Biochemist: The target is UPF0235 protein E6G90_06075, from an Alphaproteobacteria bacterium.

Target sequence: MPDHPLTLTGDGLRVAVRLAPQAKFDRLLGTAVAADGGRALKVSVTAPARGGRANEALLQLLARAWHLPRRNLSIVAGAASRNKTVRVTGDPGQLIAKLSAEIASLPGL

Starting minibinder sequence: SEEEEEEEDNGPELSKEDEQIFNFQVKNAEKYIGQLSRRSRKRLLRTMRRIRRKLRKRGDEEGAAKAEKVIELLEEKLAQ

The two are predicted to dock like this:
């Protein structure tokens, strides 16, 4: 299990995300190799890339998919980029197990 | 008296949360346990011991052996 989009932090996790705005569906798509060689979670949202709307749609989608409070999620890097880092606050040991399982259960393409 | 509350769940069924923790840690514990705080390691140890007990109770000796491996890693890290 070498490369994972999840990184432990002291207050939870960081998730590497590749966001596709203006897509046909709001959906978690699986993982892919990012440009830096690491793994990123691919996510599509229907919202446009302007005015932070795609970013908010991303965070709402993740909160809903993972059954986490919206306030525990924020973008900490890449707000103006397709390649983002999302912070998720909570117990790191429980979060990494939960989010790994949620990501692993995503249907492949 | 605190340990009383932690030992009440004796049924053989794993919750979905415990199943997720089991599957993740069996595959990944060596990589990630060292990155957890001492408090998080202690919580995980309690969870893994409960999981081992439940797996043994349902006759899943292979799963219980996998849980035991994670428990041993946690005990080693907590002793440091």
């Amino acid at each position: 299990m070498p490369d994972h989009p999840l990184t432990l932090t002291g207050d939870g996790l960081r998730v590497a995300v590749r966001l596709a705005p203006q897509a046909k569906f709001d959906r978690l798509l699986g993982t892919a190799v990012a440009a830096d060689g690491g793994r990123a979670l691919k996510v599509s949202v229907t919202a446009p890339a302007r005015g932070g709307r795609a970013n908010e749609a991303l965070l709402q989608l993740l909160a809903r998919a993972w059954h986490l409070p919206r306030r525990n999620l924020s973008i900490v890097a890449g707000a103006a980029s397709r390649n983002k880092t999302v912070r998720v606050t909570g117990d790191p040991g429980q979060l990494i197990a939960k989010l790994s399982a949620e990501i692993a259960s995503l249907p492949g393409l | 008296s605190e340990e009383e509350e932690e030992e009440e769940d004796n049924g053989p069924e794993l919750s979905k949360e415990d199943e997720q923790i089991f599957n993740f840690q069996v595959k990944n514990a060596e990589k990630y346990i060292g990155q957890l705080s001492r408090r998080s390691r202690k919580r995980l140890l309690r969870t893994m011991r409960r999981i081992r007990r439940k797996l043994r109770k349902r006759g899943d000796e292979e799963g219980a052996a996998k849980a035991e491996k994670v428990i041993e890693l946690l005990e080693e890290k907590l002793a440091q």

Structural biologist: All the structures and binding effects we discuss come from computation, not from measurement.

Biochemist: The first trial changes the binder's Asn28 to Ser. What happens?

Structural biologist: Computed binding stays about the same. At this position in helix 2, neither asparagine nor the smaller serine keeps a steady contact with the target. The starting design remains the template, meaning the best design so far, on which each mutation is made.

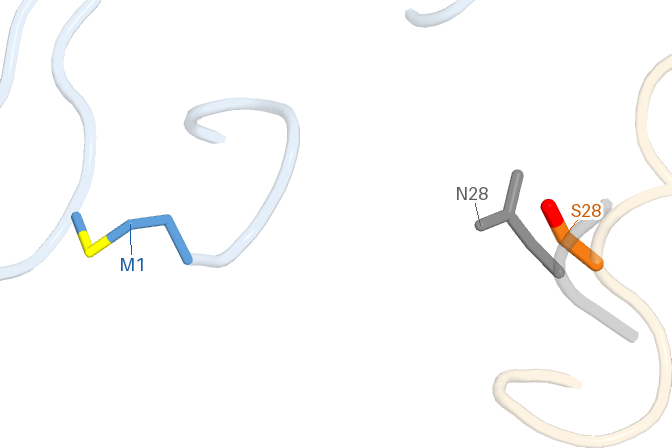
Asn28 to Ser near target Met1, with the old side chain in gray, the new one in orange and target residues in blue. These views use one predicted model apiece and draw its polar contacts as dashes; the text follows the consensus of the predictions, so the two can differ.

Biochemist: What about Glu17 to Pro, also in helix 2?

Structural biologist: The calculation has no real preference. Neither residue holds on to the target, and although binder Arg43 picks up packing against target Asp91, that brings no clear benefit. The template keeps Glu17.

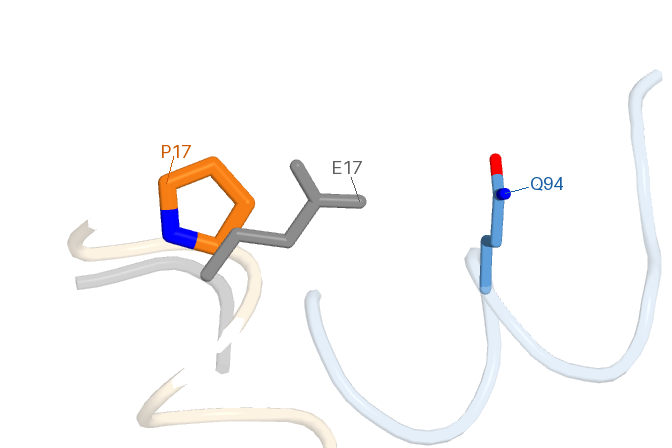
Glu17 to Pro, shown with target Gln94.

Biochemist: And Ser37 to Asn, in the loop between helices 2 and 3?

Structural biologist: Computed binding goes up. Serine has no steady partner, whereas asparagine forms a hydrogen bond to the backbone of target Gly10, plausibly because its amide reaches farther than a serine hydroxyl. Binder Arg43 also gains packing on target Asp91. Asn37 joins the template.

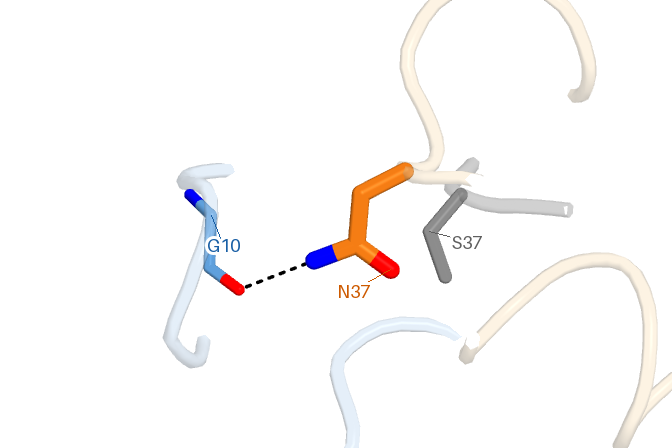
Ser37 to Asn beside target Gly10.

Biochemist: How does the same exchange fare in helix 3, as Ser40 to Asn?

Structural biologist: It is disfavored by the calculation. Ser40 hydrogen-bonds to target Asp91, while asparagine gives up that bond and rests against target Pro92. The short hydroxyl seems well placed for the carboxylate, and the new packing apparently does not repay its loss. Ser40 stays.

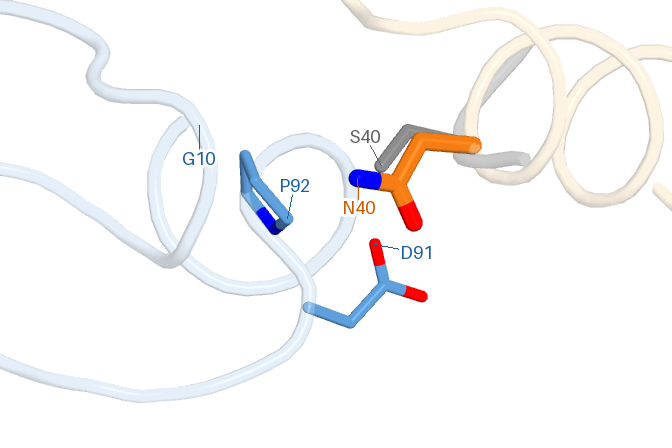
Ser40 to Asn with target Gly10, Asp91 and Pro92.

Biochemist: Back in the loop, what does Leu36 to Met do?

Structural biologist: Computed binding goes down. Leucine nestles against target Leu8, Pro92 and Gly93, but methionine only grazes Leu8 and Gly93. Binder Gln35 also loses its packing on Leu8, and binder Ser40 its hydrogen bond to target Asp91. Both side chains are hydrophobic, so leucine's branched shape is probably what seats this region. It is retained.

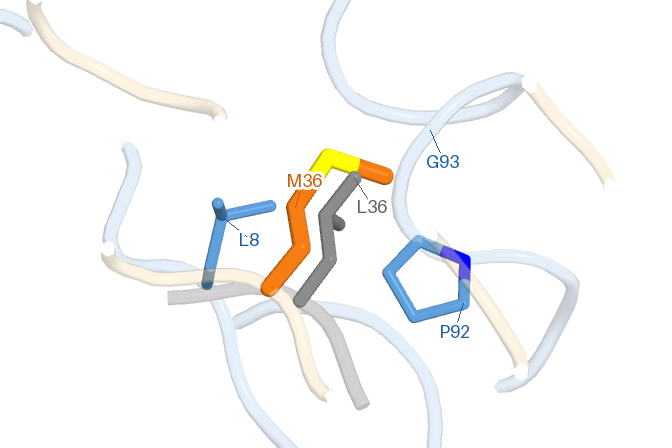
Leu36 to Met with target Leu8, Pro92 and Gly93.

Biochemist: What comes of changing the neighboring Asn37 to Leu?

Structural biologist: Computed binding drops sharply, so Asn37 stays. The binder no longer has a reliably predicted position on the target. Leucine is about the size of asparagine, but its side chain cannot hydrogen-bond to target Gly10. Serine lacks that bond too and still docks, so there may be an added cost to putting a greasy group beside polar backbone.

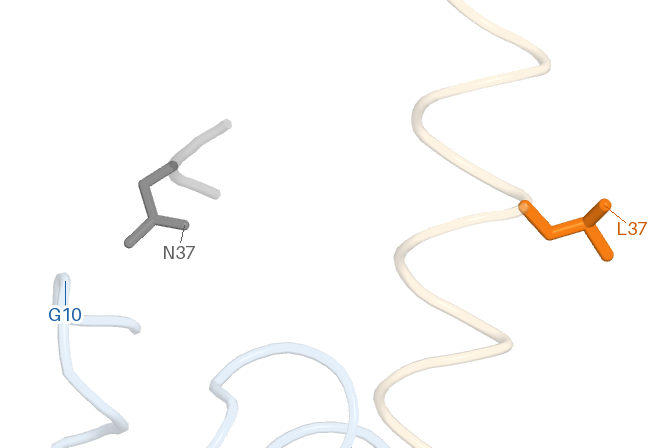
Asn37 to Leu, overlaid on the template's pose near target Gly10.

Biochemist: In helix 2, how does Tyr32 to Trp turn out?

Structural biologist: The calculation strongly disfavors it. Tyrosine lies against target Leu8 in this template, and with tryptophan the docking becomes uncertain. The double ring might be hard to fit, but there are no trustworthy new contacts to confirm that.

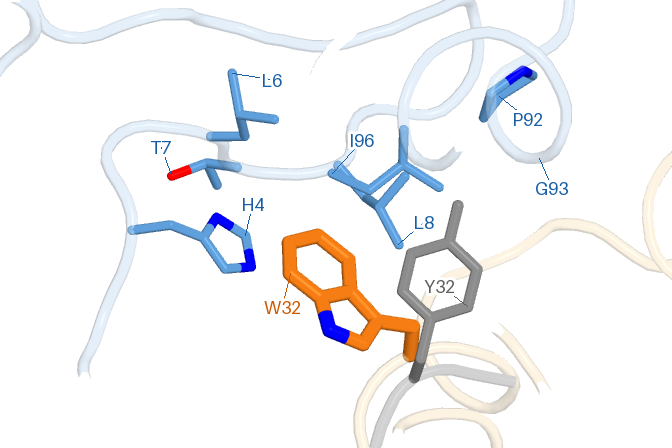
Tyr32 to Trp, superimposed on the template's pose among target residues including His4, Leu8, Pro92 and Ile96.

Biochemist: And Tyr32 to Gly?

Structural biologist: Computed binding falls a long way here too, and no convincing arrangement of the complex emerges. Glycine removes the side chain that meets target Leu8, and its flexibility tends to destabilize helices. Either effect could contribute.

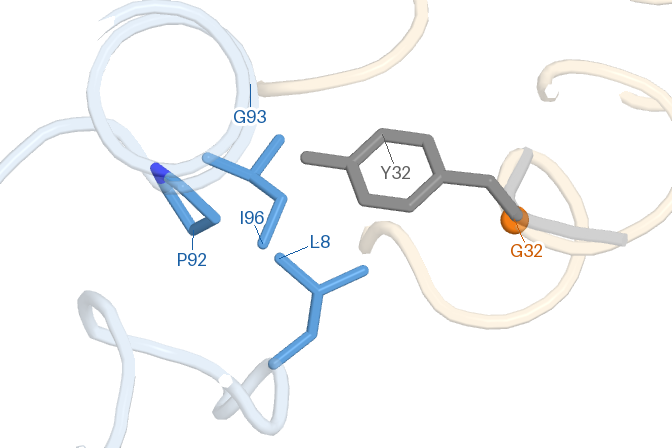
Tyr32 to Gly, placed on the template's pose with target Leu8, Pro92, Gly93 and Ile96.

Biochemist: What about Tyr32 to Phe?

Structural biologist: It is heavily disfavored by the calculation, leaving the binder's placement in doubt. Phenylalanine keeps the ring and lacks only the hydroxyl, which suggests that the polar tip matters in this template. Yet tyrosine's only steady contact here is its packing on target Leu8, so the contacts do not explain so large a loss. Tyr32 remains.

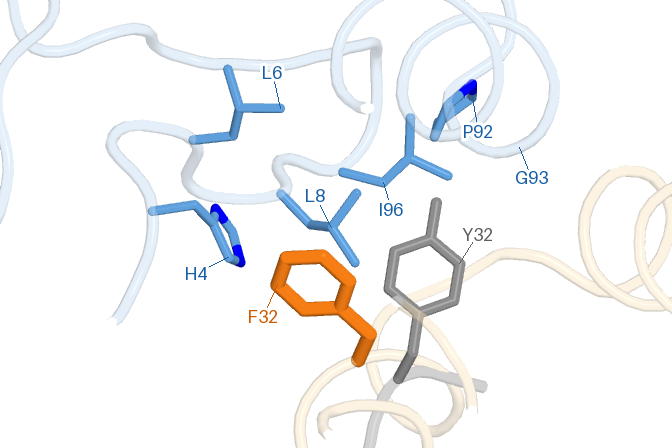
Tyr32 to Phe among target residues including His4, Leu8, Pro92 and Ile96.

Biochemist: Returning to helix 3, what happens with Ser40 to Ile?

Structural biologist: Computed binding goes down steeply, with no dependable pose. Isoleucine cannot replace the hydroxyl's bond to target Asp91, and it would put a bulky hydrocarbon next to a charged group, which is probably a poor match. The template is unchanged.

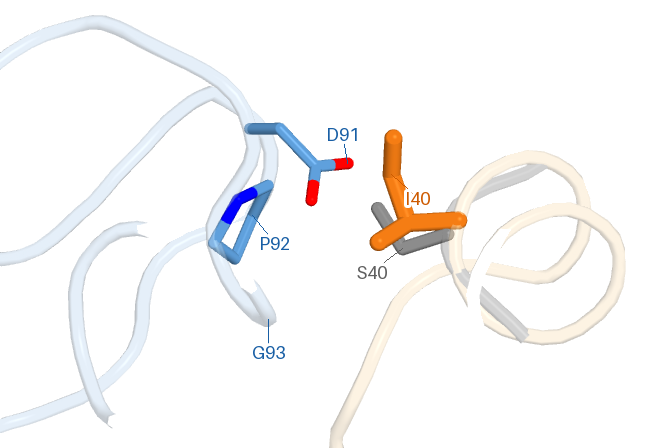
Ser40 to Ile, overlaid on the template's pose with target Asp91, Pro92 and Gly93.

Biochemist: How does Tyr32 to Arg compare with the template?

Structural biologist: Computed binding goes down, though less than with tryptophan, glycine or phenylalanine. Arginine loses the packing on target Leu8 and finds no lasting partner, while binder Leu36 slips off target Pro92. A flexible, charged side chain may be able to turn toward water, which could limit the damage. Tyrosine is kept.

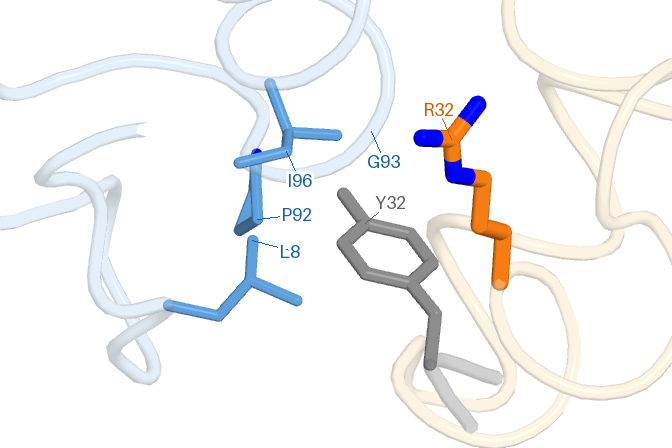
Tyr32 to Arg with target Leu8, Pro92, Gly93 and Ile96.

Biochemist: What does Arg43 to Met do in helix 3?

Structural biologist: The calculation disfavors it by a wide margin. Arginine both packs against target Asp91 and forms a salt bridge with it, and the methionine variant cannot be placed with confidence. Methionine is long but neutral, so the missing positive charge is a likely cause. Arg43 stays.

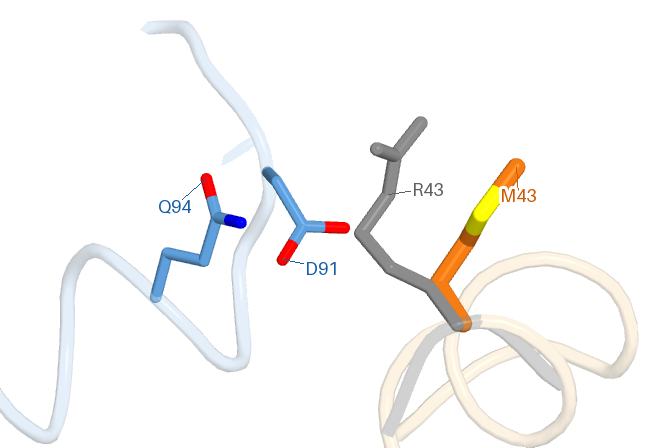
Arg43 to Met, superimposed on the template's pose with target Asp91 and Gln94.

Biochemist: And Ser40 to Gln?

Structural biologist: There is a large fall in computed binding, and the docking is again unreliable. Glutamine can form hydrogen bonds, so polarity alone seems insufficient to replace serine's bond to target Asp91. Asparagine, isoleucine and glutamine are all larger than serine and all lose ground, which points to limited room. The template keeps serine.

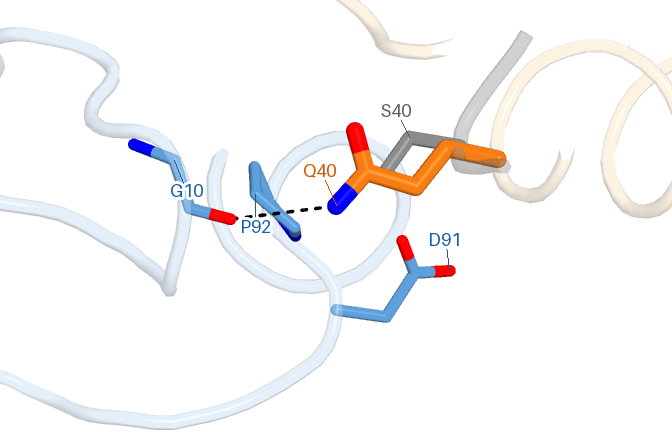
Ser40 to Gln with target Gly10, Asp91 and Pro92.

Biochemist: What is the result of Asn28 to Pro?

Structural biologist: It is strongly disfavored by the calculation and is not carried forward. In the current template Asn28 touches target Met1, and with proline no well-defined complex is predicted. Since serine was tolerated here in the starting design, I suspect the backbone. Proline lacks the amide hydrogen that a helix needs, and may distort the middle of helix 2. Position 17 lies near that helix's start, where proline is usually easier to accommodate.

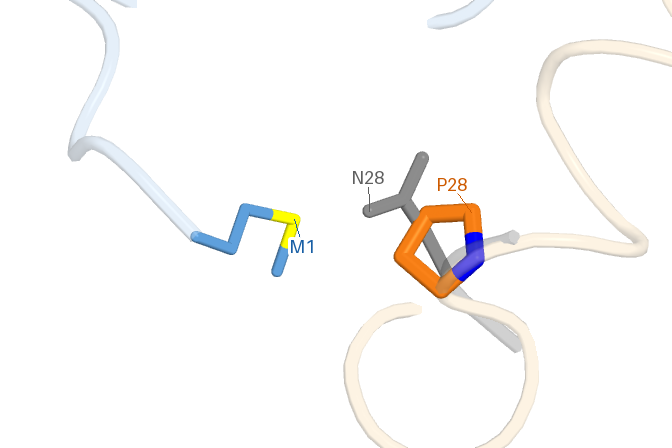
Asn28 to Pro, placed on the template's pose near target Met1.

Biochemist: Also in helix 2, how does Gln25 to Trp fare?

Structural biologist: Computed binding goes up by a large amount. Glutamine makes no steady contact, but tryptophan packs against target Gly93 and Ile96 and hydrogen-bonds to the Gly93 backbone. Glycine has no side chain, so it probably leaves room for a broad ring to lie against the target helix, with the indole NH available to a backbone carbonyl. Binder Arg43 loses its packing on target Asp91, apparently an affordable cost. The template now carries Trp25 and Asn37.

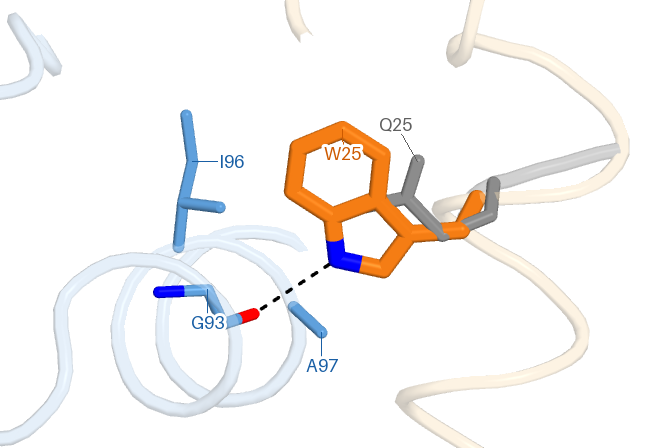
Gln25 to Trp with target Gly93, Ile96 and Ala97.

Biochemist: What about its neighbor, Phe24 to Tyr?

Structural biologist: Computed binding is essentially unchanged. Either ring covers target Ile96, Ala97 and Ser100, and the added hydroxyl finds no steady hydrogen bond. Elsewhere, binder Arg43 regains packing on target Asp91, while binder Tyr32 loses its packing on target Leu8 and Ile96. Phe24 is retained.

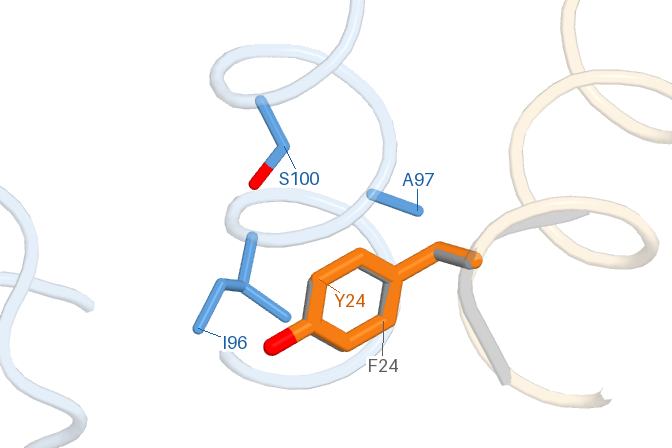
Phe24 to Tyr with target Ile96, Ala97 and Ser100.

Biochemist: What happens with Tyr32 to Val?

Structural biologist: The calculation rates it about level with the template, which keeps Tyr32. Tyrosine now hydrogen-bonds to target His4 and packs on Leu8 and Ile96, whereas valine merely brushes target Met1 and Leu8, so those contacts do not explain the tie. Perhaps Trp25 anchors the binder well enough to make this position less critical. Valine was not tried without Trp25, however, so that remains an inference.

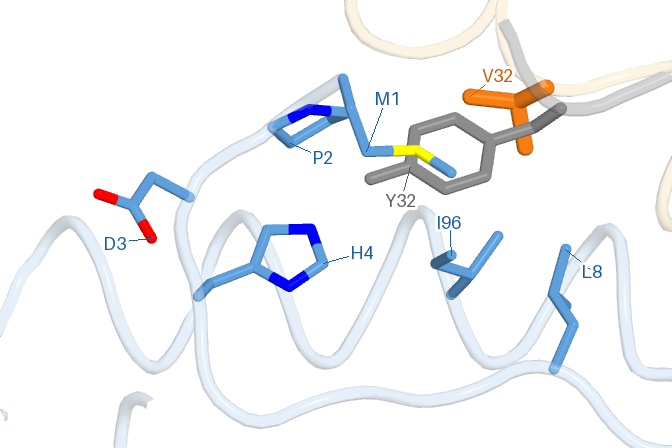
Tyr32 to Val among target residues including Met1, His4, Leu8 and Ile96.

Biochemist: Earlier in helix 2, what does Gln20 to Val do?

Structural biologist: Computed binding holds steady. Glutamine rests on target Ala101, and valine instead meets Ala97, one turn back along the target helix. Binder Arg43 also regains packing on target Asp91. Swapping one small alanine contact for another looks like an even trade, and Gln20 stays.

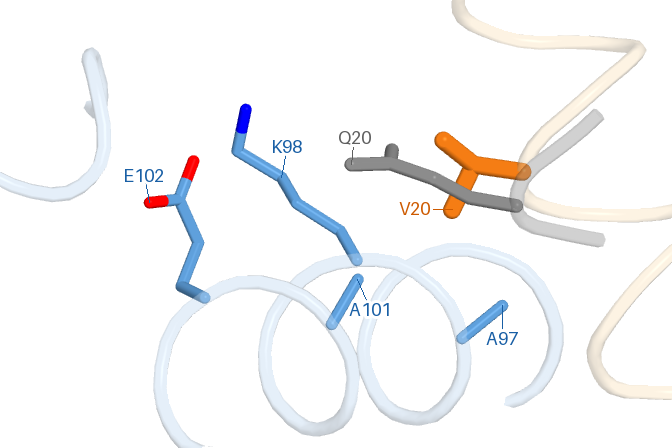
Gln20 to Val with target Ala97, Lys98, Ala101 and Glu102.

Biochemist: And Asn37 to Ser, which restores the starting loop residue?

Structural biologist: It is neither favored nor disfavored by the calculation. The hydrogen bond to target Gly10 disappears, serine finds no replacement, and binder Arg43 packs on target Asp91 again. Asparagine's earlier advantage is no longer evident, possibly because Trp25 now holds the binder in place. The template keeps Asn37.

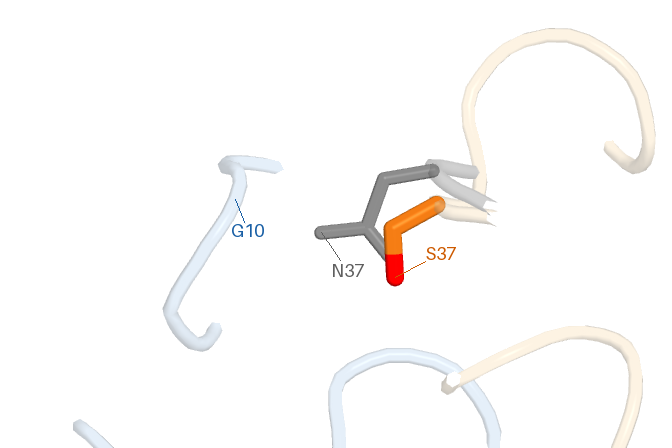
Asn37 to Ser beside target Gly10.

Biochemist: Which design comes out best overall?

Structural biologist: The one combining Ser37 to Asn with Gln25 to Trp. Its computed binding is far above that of the starting design, and its interface is predicted with confidence.

Final sequence: SEEEEEEEDNGPELSKEDEQIFNFWVKNAEKYIGQLNRRSRKRLLRTMRRIRRKLRKRGDEEGAAKAEKVIELLEEKLAQ

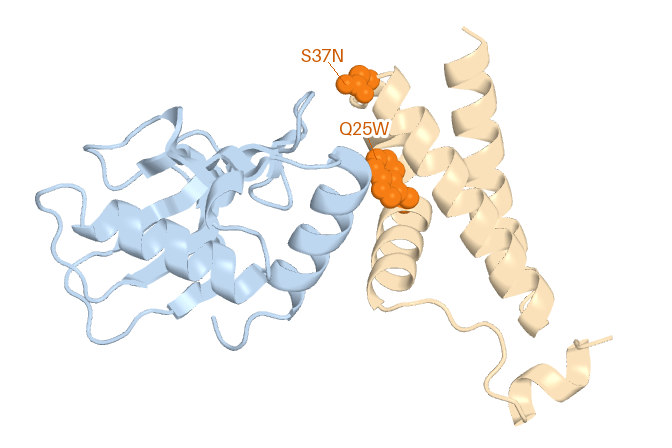
The whole final complex, with the target in pale blue, the binder in pale orange and the changed side chains, Trp25 and Asn37, as orange spheres.

Biochemist: So what does this target want from a binder?

Structural biologist: The predictions favor aromatic side chains against the target helix. Binder Trp25 brings the largest gain, covering target Gly93 and Ile96 while bonding to the backbone. Beside it, phenylalanine or tyrosine at binder position 24 covers target Ile96, Ala97 and Ser100, and position 20 accepts glutamine or valine.

A second patch gathers binder Tyr32, Gln35 and Leu36 around target Leu8, with Leu36 also reaching target Pro92 and preferred over methionine. Polar links complete the final interface: binder Lys31 forms a salt bridge with target Asp3, and binder Tyr32 and Asn37 hydrogen-bond to target His4 and the Gly10 backbone, respectively. With Trp25 present, valine at 32 or serine at 37 does about as well.

Before Trp25 is added, the predictions also favor a small serine at binder position 40 and a positive arginine at 43, both facing target Asp91, although neither is among the final design's steady contacts. In that earlier setting, they argue against larger residues at 40, methionine at 43, leucine at 37, a mid-helix proline at 28, and tryptophan, glycine, phenylalanine or arginine at 32. Whether Trp25 would soften those penalties is untested.